# Side-chain substitutions in an antibody Fv against an ArsR-type domain

The site on this HTH arsR-type domain-containing protein from Bacteroidota poses a mixed chemical problem. Nonpolar helical side chains lie among acidic and basic ones, so a binder must cover hydrophobic surface while giving partners to the polar groups it takes out of water. All structures and binding effects here are a prediction model's presumably reasonable guesses, not measurements.

Target sequence: MRKTKVTFDNEKLHVSCELMRALAHPLRLKILEFIDMNDCIHVNKIYNTLNLEQSITSQHLRILRLAGVVEANRDGKYIHYTINYDIVEKAKRAVNRFLGK

Starting Fv: VH: DVQLQESGPSLVKPSQTLSLTCSVTGDSVSDDSWSWIRKFPGNRLEYMGYVTALGITNYNPSLKSRISITRDTSKNQYYLDLNSVTTEDTATYYCANSDLDYWGQGTLVTVSA VL: DIVLTQSPATLSVTPGNSVSLSCRASQSVGSGLHWYQQKSHESPRLLIKFASELESGIPSRFSGSGSGTDFTLSINSVETEDFGMYFCQQRLRSSRTFGGGTKLEIK

A model of the two together, with the target as the first chain:
């Protein structure tokens, strides 16, 4: 068995994996790109514009919300989504560290 | 209704670790993101950091070498640890949800010899 | 980091008059600016989210406007319960920051 050059903090590794798992889906990245282009967006515009079923869209948005990548903001009877760019930046820094950047 | 309550020591000596607890009722710690904020003498507010529903943390860069935010989902609590405190860390500490629409009552922590 | 500069630092007003409080961001935050009130011995209270959205339960005499870098909180006909500190806050960018506050006090 080969020894690694990287020592993992088990707690930090688990947390980094959860964030990467939340982002590692083509549909979730498309949803994020759409939210980013529209700043603050109603959820039914997301699934209508991307031609997705409501239930699938809601499941992906929940995964992103629980990881803190997006926030759900209730405005009366509508839910709007915004991106937490500080969490996105955290994910970008983690990837860059892994790639030696 | 969501309610938050800070608890912990009101006096901490320099170089020690300031440790605070936030007890949450009316929501699950594992279902939302939770923050720590402090107010200095002179009424300046500083956002310290937060932990997400999945346990992912994000800290104010000015504090990142000293701050730790953790959770105990079985007790429905989350915690602040601030290491190596100085008198400049004297402040009123608040816990709050991520949207900052539910706040605890605040607890004054004085750092002095 | 994004610096939020609030002006004036202190605003003295007679109840019944209207006031405007300014918050200026060092970089654009779009509409991602929020307003809080903090009275003596109380926790901060959210008034306005996303520059202009009035929070549920906040009196309609409060309103917000602006986008990008320049934001205003307006209080139409100030009441005695409105005196205290007012803070702006942004969390659109990679760090989350508060303005330095404006103290609203009785003239």
């Amino acid at each position: 068995m080969r020894k690694t050059k990287v020592t993992f903090d088990n707690e930090k590794l688990h947390v980094s994996c959860e964030l990467m798992r939340a982002l590692a889906h083509p549909l979730r990245l498309k949803i994020l790109e759409f939210i980013d282009m529209n700043d603050c967006i109603h959820v039914n515009k997301i699934y209508n514009t991307l031609n997705l079923e409501q239930s699938i869209t809601s499941q992906h948005l929940r995964i992103l919300r629980l990881a803190g990548v997006v926030e759900a903001n209730r405005d009366g009877k509508y839910i709007h989504y915004t991106i937490n760019y500080d969490i996105v930046e955290k994910a970008k820094r983690a990837v860059n560290r892994f790639l030696g950047k | 209704d969501v309610q938050l309550q800070e608890s912990g020591p009101s006096l901490v000596k320099p170089s020690q670790t300031l440790s605070l607890t936030c007890s949450v009722t009316g929501d699950s710690v594992s279902d939302d993101s939770w923050s720590w904020i402090r107010k200095f003498p002179g009424n300046r507010l500083e956002y310290m950091g937060y932990v997400t529903a999945l346990g992912i943390t994000n800290y104010n860069p000015s504090l990142k070498s000293r701050i730790s935010i953790t959770r105990d989902t079985s007790k429905n609590q989350y915690y602040l640890d601030l290491n190596s405190v100085t008198t400049e860390d004297t402040a009123t500490y608040y816990c709050a949800n991520s949207d900052l629409d539910y706040w605890g009552q605040g607890t004054l922590v004085t750092v002095s010899a | 980091d994004i610096v939020l500069t609030q002006s004036p630092a202190t605003l003295s007003v007679t109840p019944g008059n209207s006031v405007s409080l300014s918050c200026r961001a060092s970089q654009s935050v779009g509409s991602g600016l929020h307003w809080y009130q903090q009275k003596s011995h109380e926790s901060p209270r959210l008034l306005i989210k996303f520059a202009s959205e009035l929070e549920s339960g906040i009196p309609s005499r409060f309103s917000g406007s602006g986008s990008g870098t320049d934001f205003t909180l307006s209080i139409n006909s100030v009441e005695t319960e409105d005196f205290g500190m007012y803070f702006c806050q942004q969390r659109l960018r990679s760090s989350r920051t508060f303005g330095g506050g404006t103290k609203l006090e009785i003239k």

Numbering is sequential along each chain and follows no antibody scheme. Binder residues carry VH or VL, and unprefixed residues belong to the target. Each mutant is made from and compared with the working design, initially the starting Fv.

## VH A53->P + VH L54->E + VH I56->L + VH T57->L

In CDR-H2, VH A53 and VH L54 hydrogen-bond to L66, backbone to backbone. VH I56 rests against V15, L19, A67 and K90, and the VH T57 backbone bonds to K90. Replacing all four is expected to hurt, and the mutant is dropped. Its placement is uncertain, but proline may distort the loop, and glutamate may suit the nonpolar patch poorly.

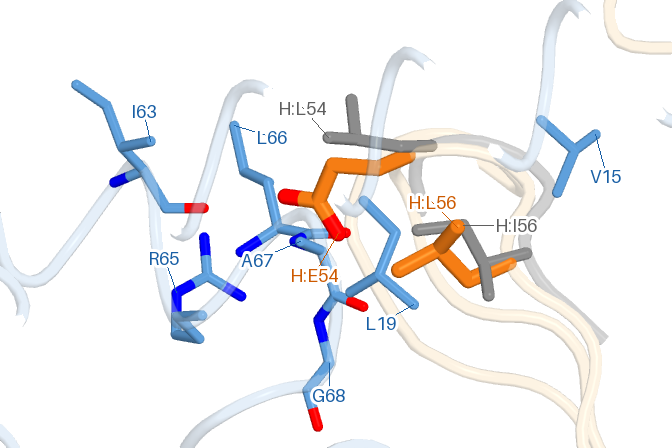
VH I56->L and VH L54->E are overlaid on the earlier pose near V15, L19, L66 and A67, with old side chains gray, new ones orange and target residues blue. Dashes in these pictures mark polar contacts in a single prediction; the discussion ignores those that don't recur across predictions.

## VH G55->F + VL R96->Y

VH G55 only grazes V15, whereas VL R96 forms salt bridges with E71 and D86 and a hydrogen bond with N84. The pair is predicted to be damaging and is not kept. No reliable binding geometry emerges. Losing a cation between two acids is a plausible cause, as is losing a flexible loop glycine.

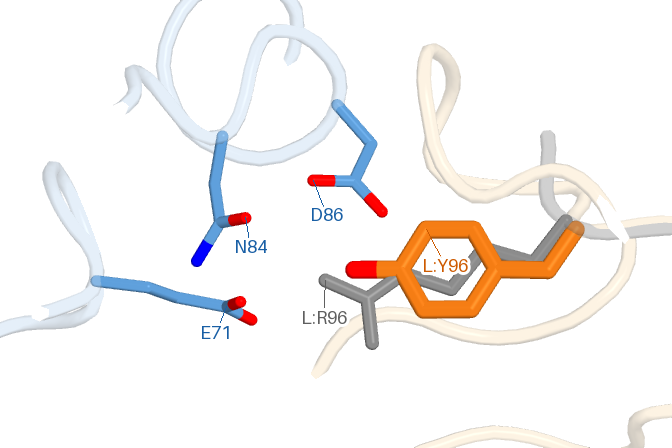
VL R96->Y is overlaid on the earlier pose beside E71, N84 and D86.

## VH L54->A + VH S98->D

VH L54 lies against L66 and A67, while VH S98 has no consistent partner. These substitutions are expected to hurt, so the working design stands. The modelled complex is unreliable, though alanine would cover less surface and aspartate could add unwelcome charge near E71.

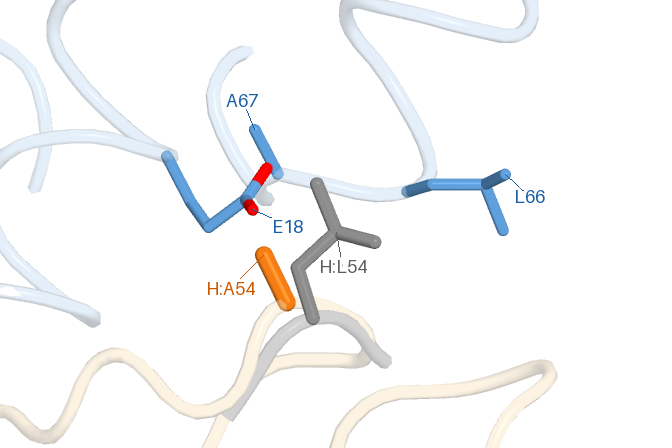
VH L54->A is overlaid on the earlier pose with E18, L66 and A67.

## VH Y50->D + VL L92->Y

VH Y50 hydrogen-bonds to D86 and leans on it and I87, while VL L92 just brushes Y85. The change is predicted to be damaging and is discarded. The new contacts cannot be assigned, but exchanging an aromatic ring for a carboxylate beside D86 probably trades packing for repulsion.

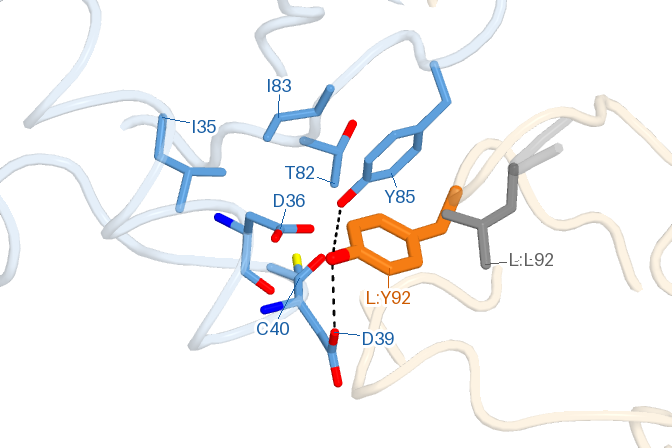
VL L92->Y is shown with target residues including D39, I83 and Y85.

## VH L54->I + VL G30->R

VH L54 covers L66 and A67, and VL G30 in CDR-L1 makes no lasting contact. This mutant is expected to help and becomes the working design. VH I54 keeps the old contacts and adds E18. VL R30 forms salt bridges with D36 and D39 and bonds to the D36 backbone, while VL S31 gains a hydrogen bond to D39. Both the charge pairing and the wider packing may contribute.

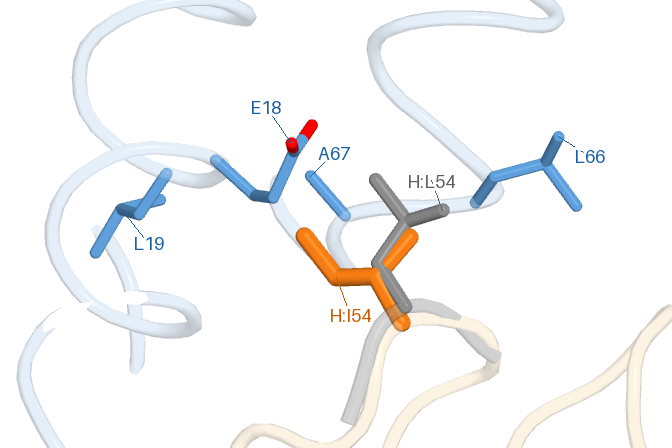
VH L54->I is shown with E18, L19, L66 and A67.

## VH Y50->S + VH T52->S + VH Y102->I

VH Y50 now bonds to N84 and D86 and contacts I87. VH T52 sits on A67 and G68, and VH Y102 has no regular contact. The combination is predicted to be severely damaging and is set aside. The Fv cannot be placed with confidence, perhaps because the two serines remove too much packing surface.

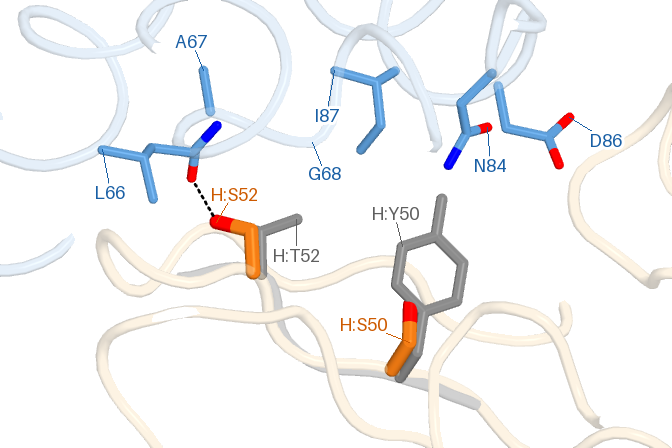
VH Y50->S and VH T52->S appear with A67, G68, N84, D86 and I87.

## VH I54->V + VH G55->D + VH N58->F + VL S94->T

VH I54 contacts E18, L66 and A67, and VH G55 skims V15. VH N58 and the VL S94 backbone both hydrogen-bond to D86. Together the substitutions are expected to hurt badly, and none is retained. Without a dependable structure the cause is open, though reduced packing and a new acid near E18 are candidates.

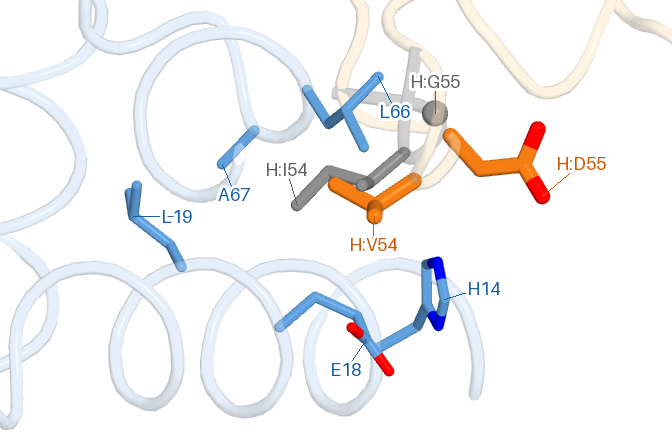
VH I54->V and VH G55->D appear with H14, E18, L19, L66 and A67.

## VH I56->V + VH D99->Q

VH I56 touches V15, L19 and K90, while VH D99 in CDR-H3 holds its negative charge close to E71. This pair is predicted to be strongly advantageous and is carried forward. VH V56 keeps the same partners, and VH Q99 hydrogen-bonds to N73 and the A72 backbone, although VH Y50 loses its bond to N84. Replacing repulsion with neutral hydrogen bonding is a likely explanation, but the valine's share is not isolated.

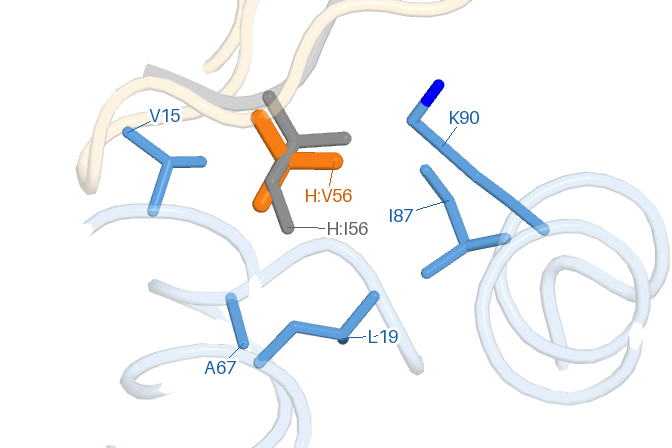
VH I56->V is shown among V15, L19, A67, I87 and K90.

## VH D31->E + VL G32->R + VL E53->M

VH D31 bonds to R65 through its backbone, VL G32 lacks a stable contact, and VL E53 sits near the like-charged D75. The three substitutions are expected to help and join the working design. VH E31 adds a salt bridge with R62. VL R32 pairs with D39, lies on T82 and bonds to the I83 backbone, while VL M53 rests on D75 and H80. Better charge matching apparently outweighs the loss of some polar contacts, including the salt bridge from VL R91 to E71.

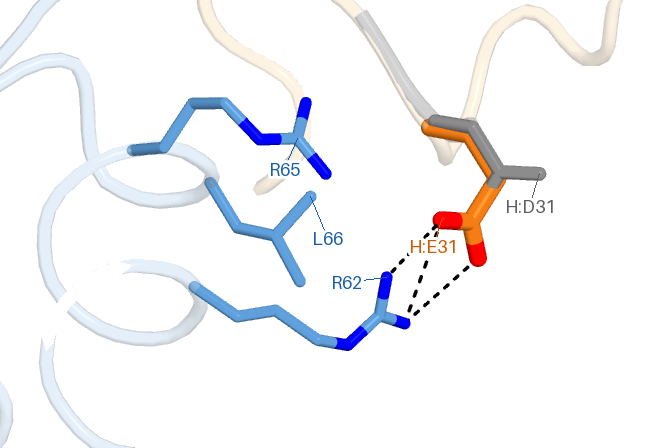
VH D31->E is shown with R62, R65 and L66.

## VH S30->T + VH A53->G + VH N58->L + VL S94->G

VH S30 grazes L66, against which VH A53 packs. VH N58 now only brushes D86 and I87, and VL S94 sits against D86. The set is predicted to be tolerated, with no clear gain, and is not adopted. VH L58 contacts D86, I87 and K90, while both glycines keep their backbone hydrogen bonds but give up packing. These gains and losses may cancel.

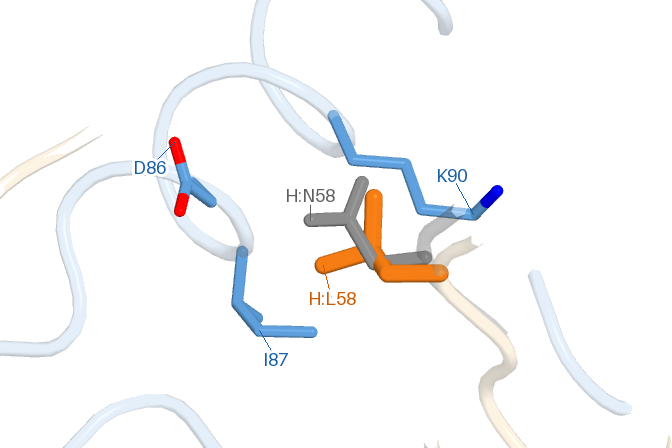
VH N58->L is shown beside D86, I87 and K90.

## VL F50->R + VL L92->D

VL F50 lies across N73 and T82, and VL L92 now rests on Y85. Introducing charges here is expected to hurt, and the working design is unchanged. VL R50 reaches C40 and forms a salt bridge with D75, but VL D92 scarcely meets Y85, and neighbouring residues lose their packing on T82 and H80. The new ion pair seems not to repay the lost surface contact.

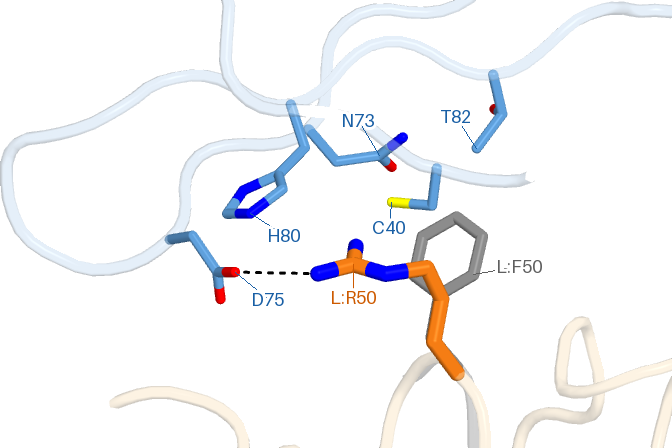
VL F50->R appears with C40, N73, D75, H80 and T82.

## VH Y50->P + VH A53->V

VH Y50 bonds to N84 and covers I87, while VH A53 engages L66. The mutant is predicted to be highly damaging and is dropped. VH V53 preserves the L66 interactions, whereas VH P50 makes no persistent contact. Loss of the tyrosine is the likelier cause, consistent with the aspartate and serine mutants, although none changes this position alone.

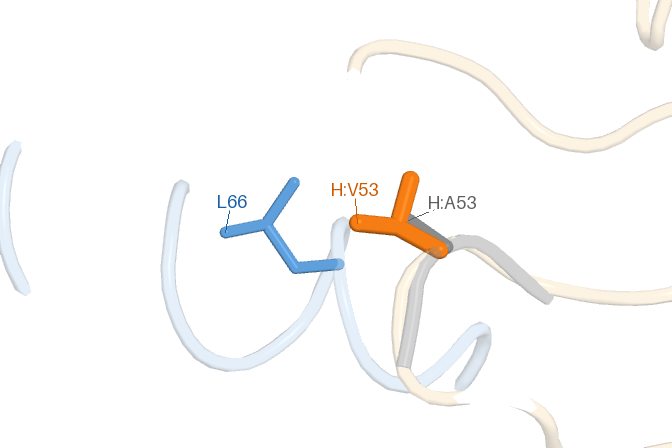
VH A53->V is shown next to L66.

## VH I54->F + VH V56->W + VH Q99->E

VH I54 and VH V56 cover the helical patch around V15, L19 and L66, and VH Q99 now hydrogen-bonds to E71. These substitutions are expected to hurt greatly and are not kept. No trustworthy arrangement is found. The aromatic rings may crowd the patch, and glutamate probably restores repulsion with E71.

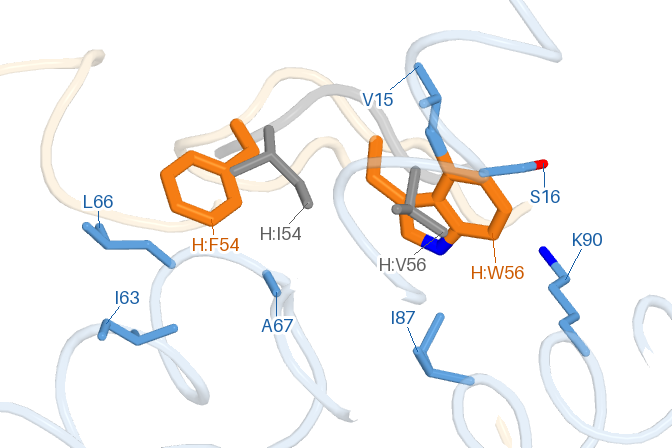
VH I54->F and VH V56->W appear with V15, L66, A67, I87 and K90.

## VH E31->D + VL R93->H

VH E31 pairs with R62 and bonds to R65, while VL R93 hardly reaches D86. The exchange is predicted to make little difference, so the working design stays. VH D31 makes the same interactions as the glutamate, and VL H93 has no steady partner. Either acid therefore appears adequate for R62.

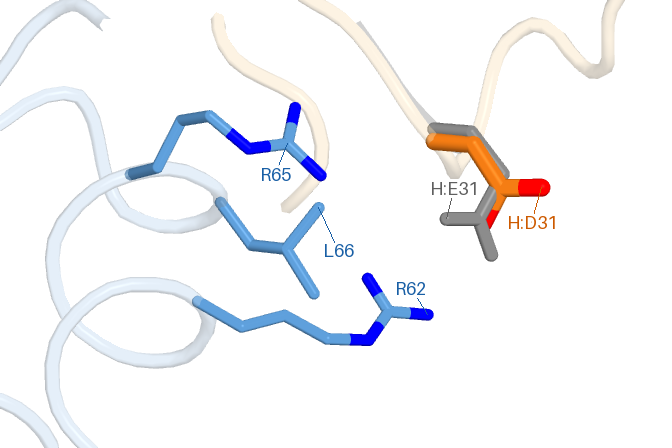
VH E31->D is shown with R62, R65 and L66.

## VH S30->T + VH S98->L + VL R93->K + VL S94->G

VH S30, VH S98 and VL R93 make only glancing contact with L66, E71 and D86, respectively. VL S94 lies against D86 and bonds to it through the backbone. The mutant is predicted to be advantageous and is adopted. VH L98 packs against E71, VL G94 keeps the backbone bond, and the other two remain peripheral, while VL R96 loses its bond to N84. The leucine's added packing may explain the gain, but it is not tested alone.

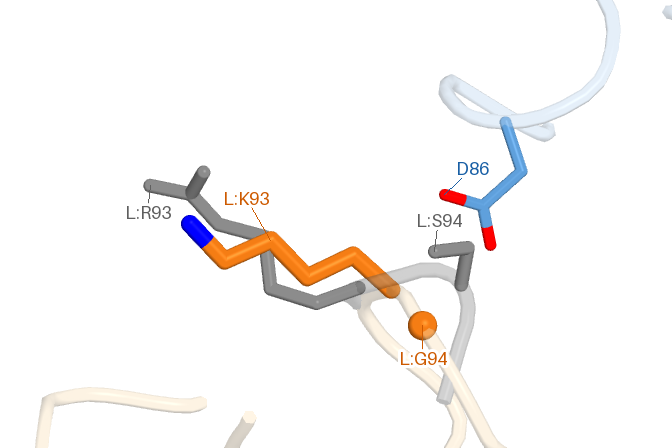
VL S94->G and VL R93->K are shown with D86.

## The resulting design and what the site favors

This last mutant is the best overall, with a confidently modelled interface and a large predicted advantage over the start. It carries VH S30->T + D31->E + L54->I + I56->V + S98->L + D99->Q and VL G30->R + G32->R + E53->M + R93->K + S94->G.

Final Fv: VH: DVQLQESGPSLVKPSQTLSLTCSVTGDSVTEDSWSWIRKFPGNRLEYMGYVTAIGVTNYNPSLKSRISITRDTSKNQYYLDLNSVTTEDTATYYCANLQLDYWGQGTLVTVSA VL: DIVLTQSPATLSVTPGNSVSLSCRASQSVRSRLHWYQQKSHESPRLLIKFASMLESGIPSRFSGSGSGTDFTLSINSVETEDFGMYFCQQRLKGSRTFGGGTKLEIK

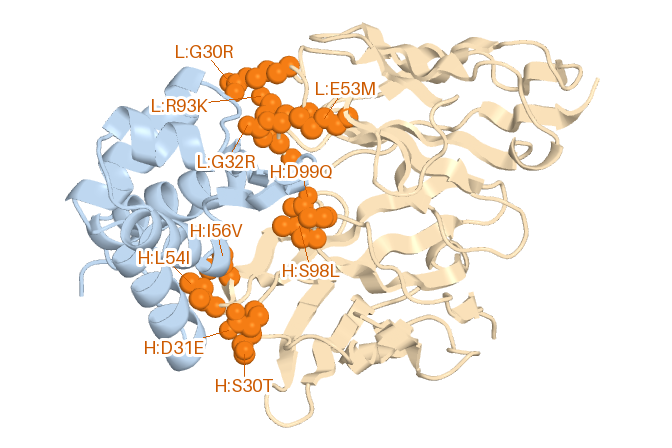
The final complex shows the target in pale blue and the binder in pale orange, with side chains that differ from the start as orange spheres.

Because substitutions come in groups, the preferences at single positions are inferences. On the helical patch, the predictions favor compact aliphatic side chains, VH I54 and VH V56, supported by VH T52 and by CDR-H2 backbone bonds to L66 and K90. They also favor keeping the ring of VH Y50 against I87, that of VL F50 against N73 and T82, and a nonpolar VL L92 against Y85.

Around these contacts, the predictions favor matching charge locally: VL R30 and VL R32 at D39, VL R96 at E71, and either acid at VH position 31 for R62. Uncharged side chains such as VH L98, VH Q99 and VL M53 suit the surroundings of E71 and D75. The predictions disfavor acids facing the target's acids, bulky rings on the helical patch, and trading established packing for small or charged side chains.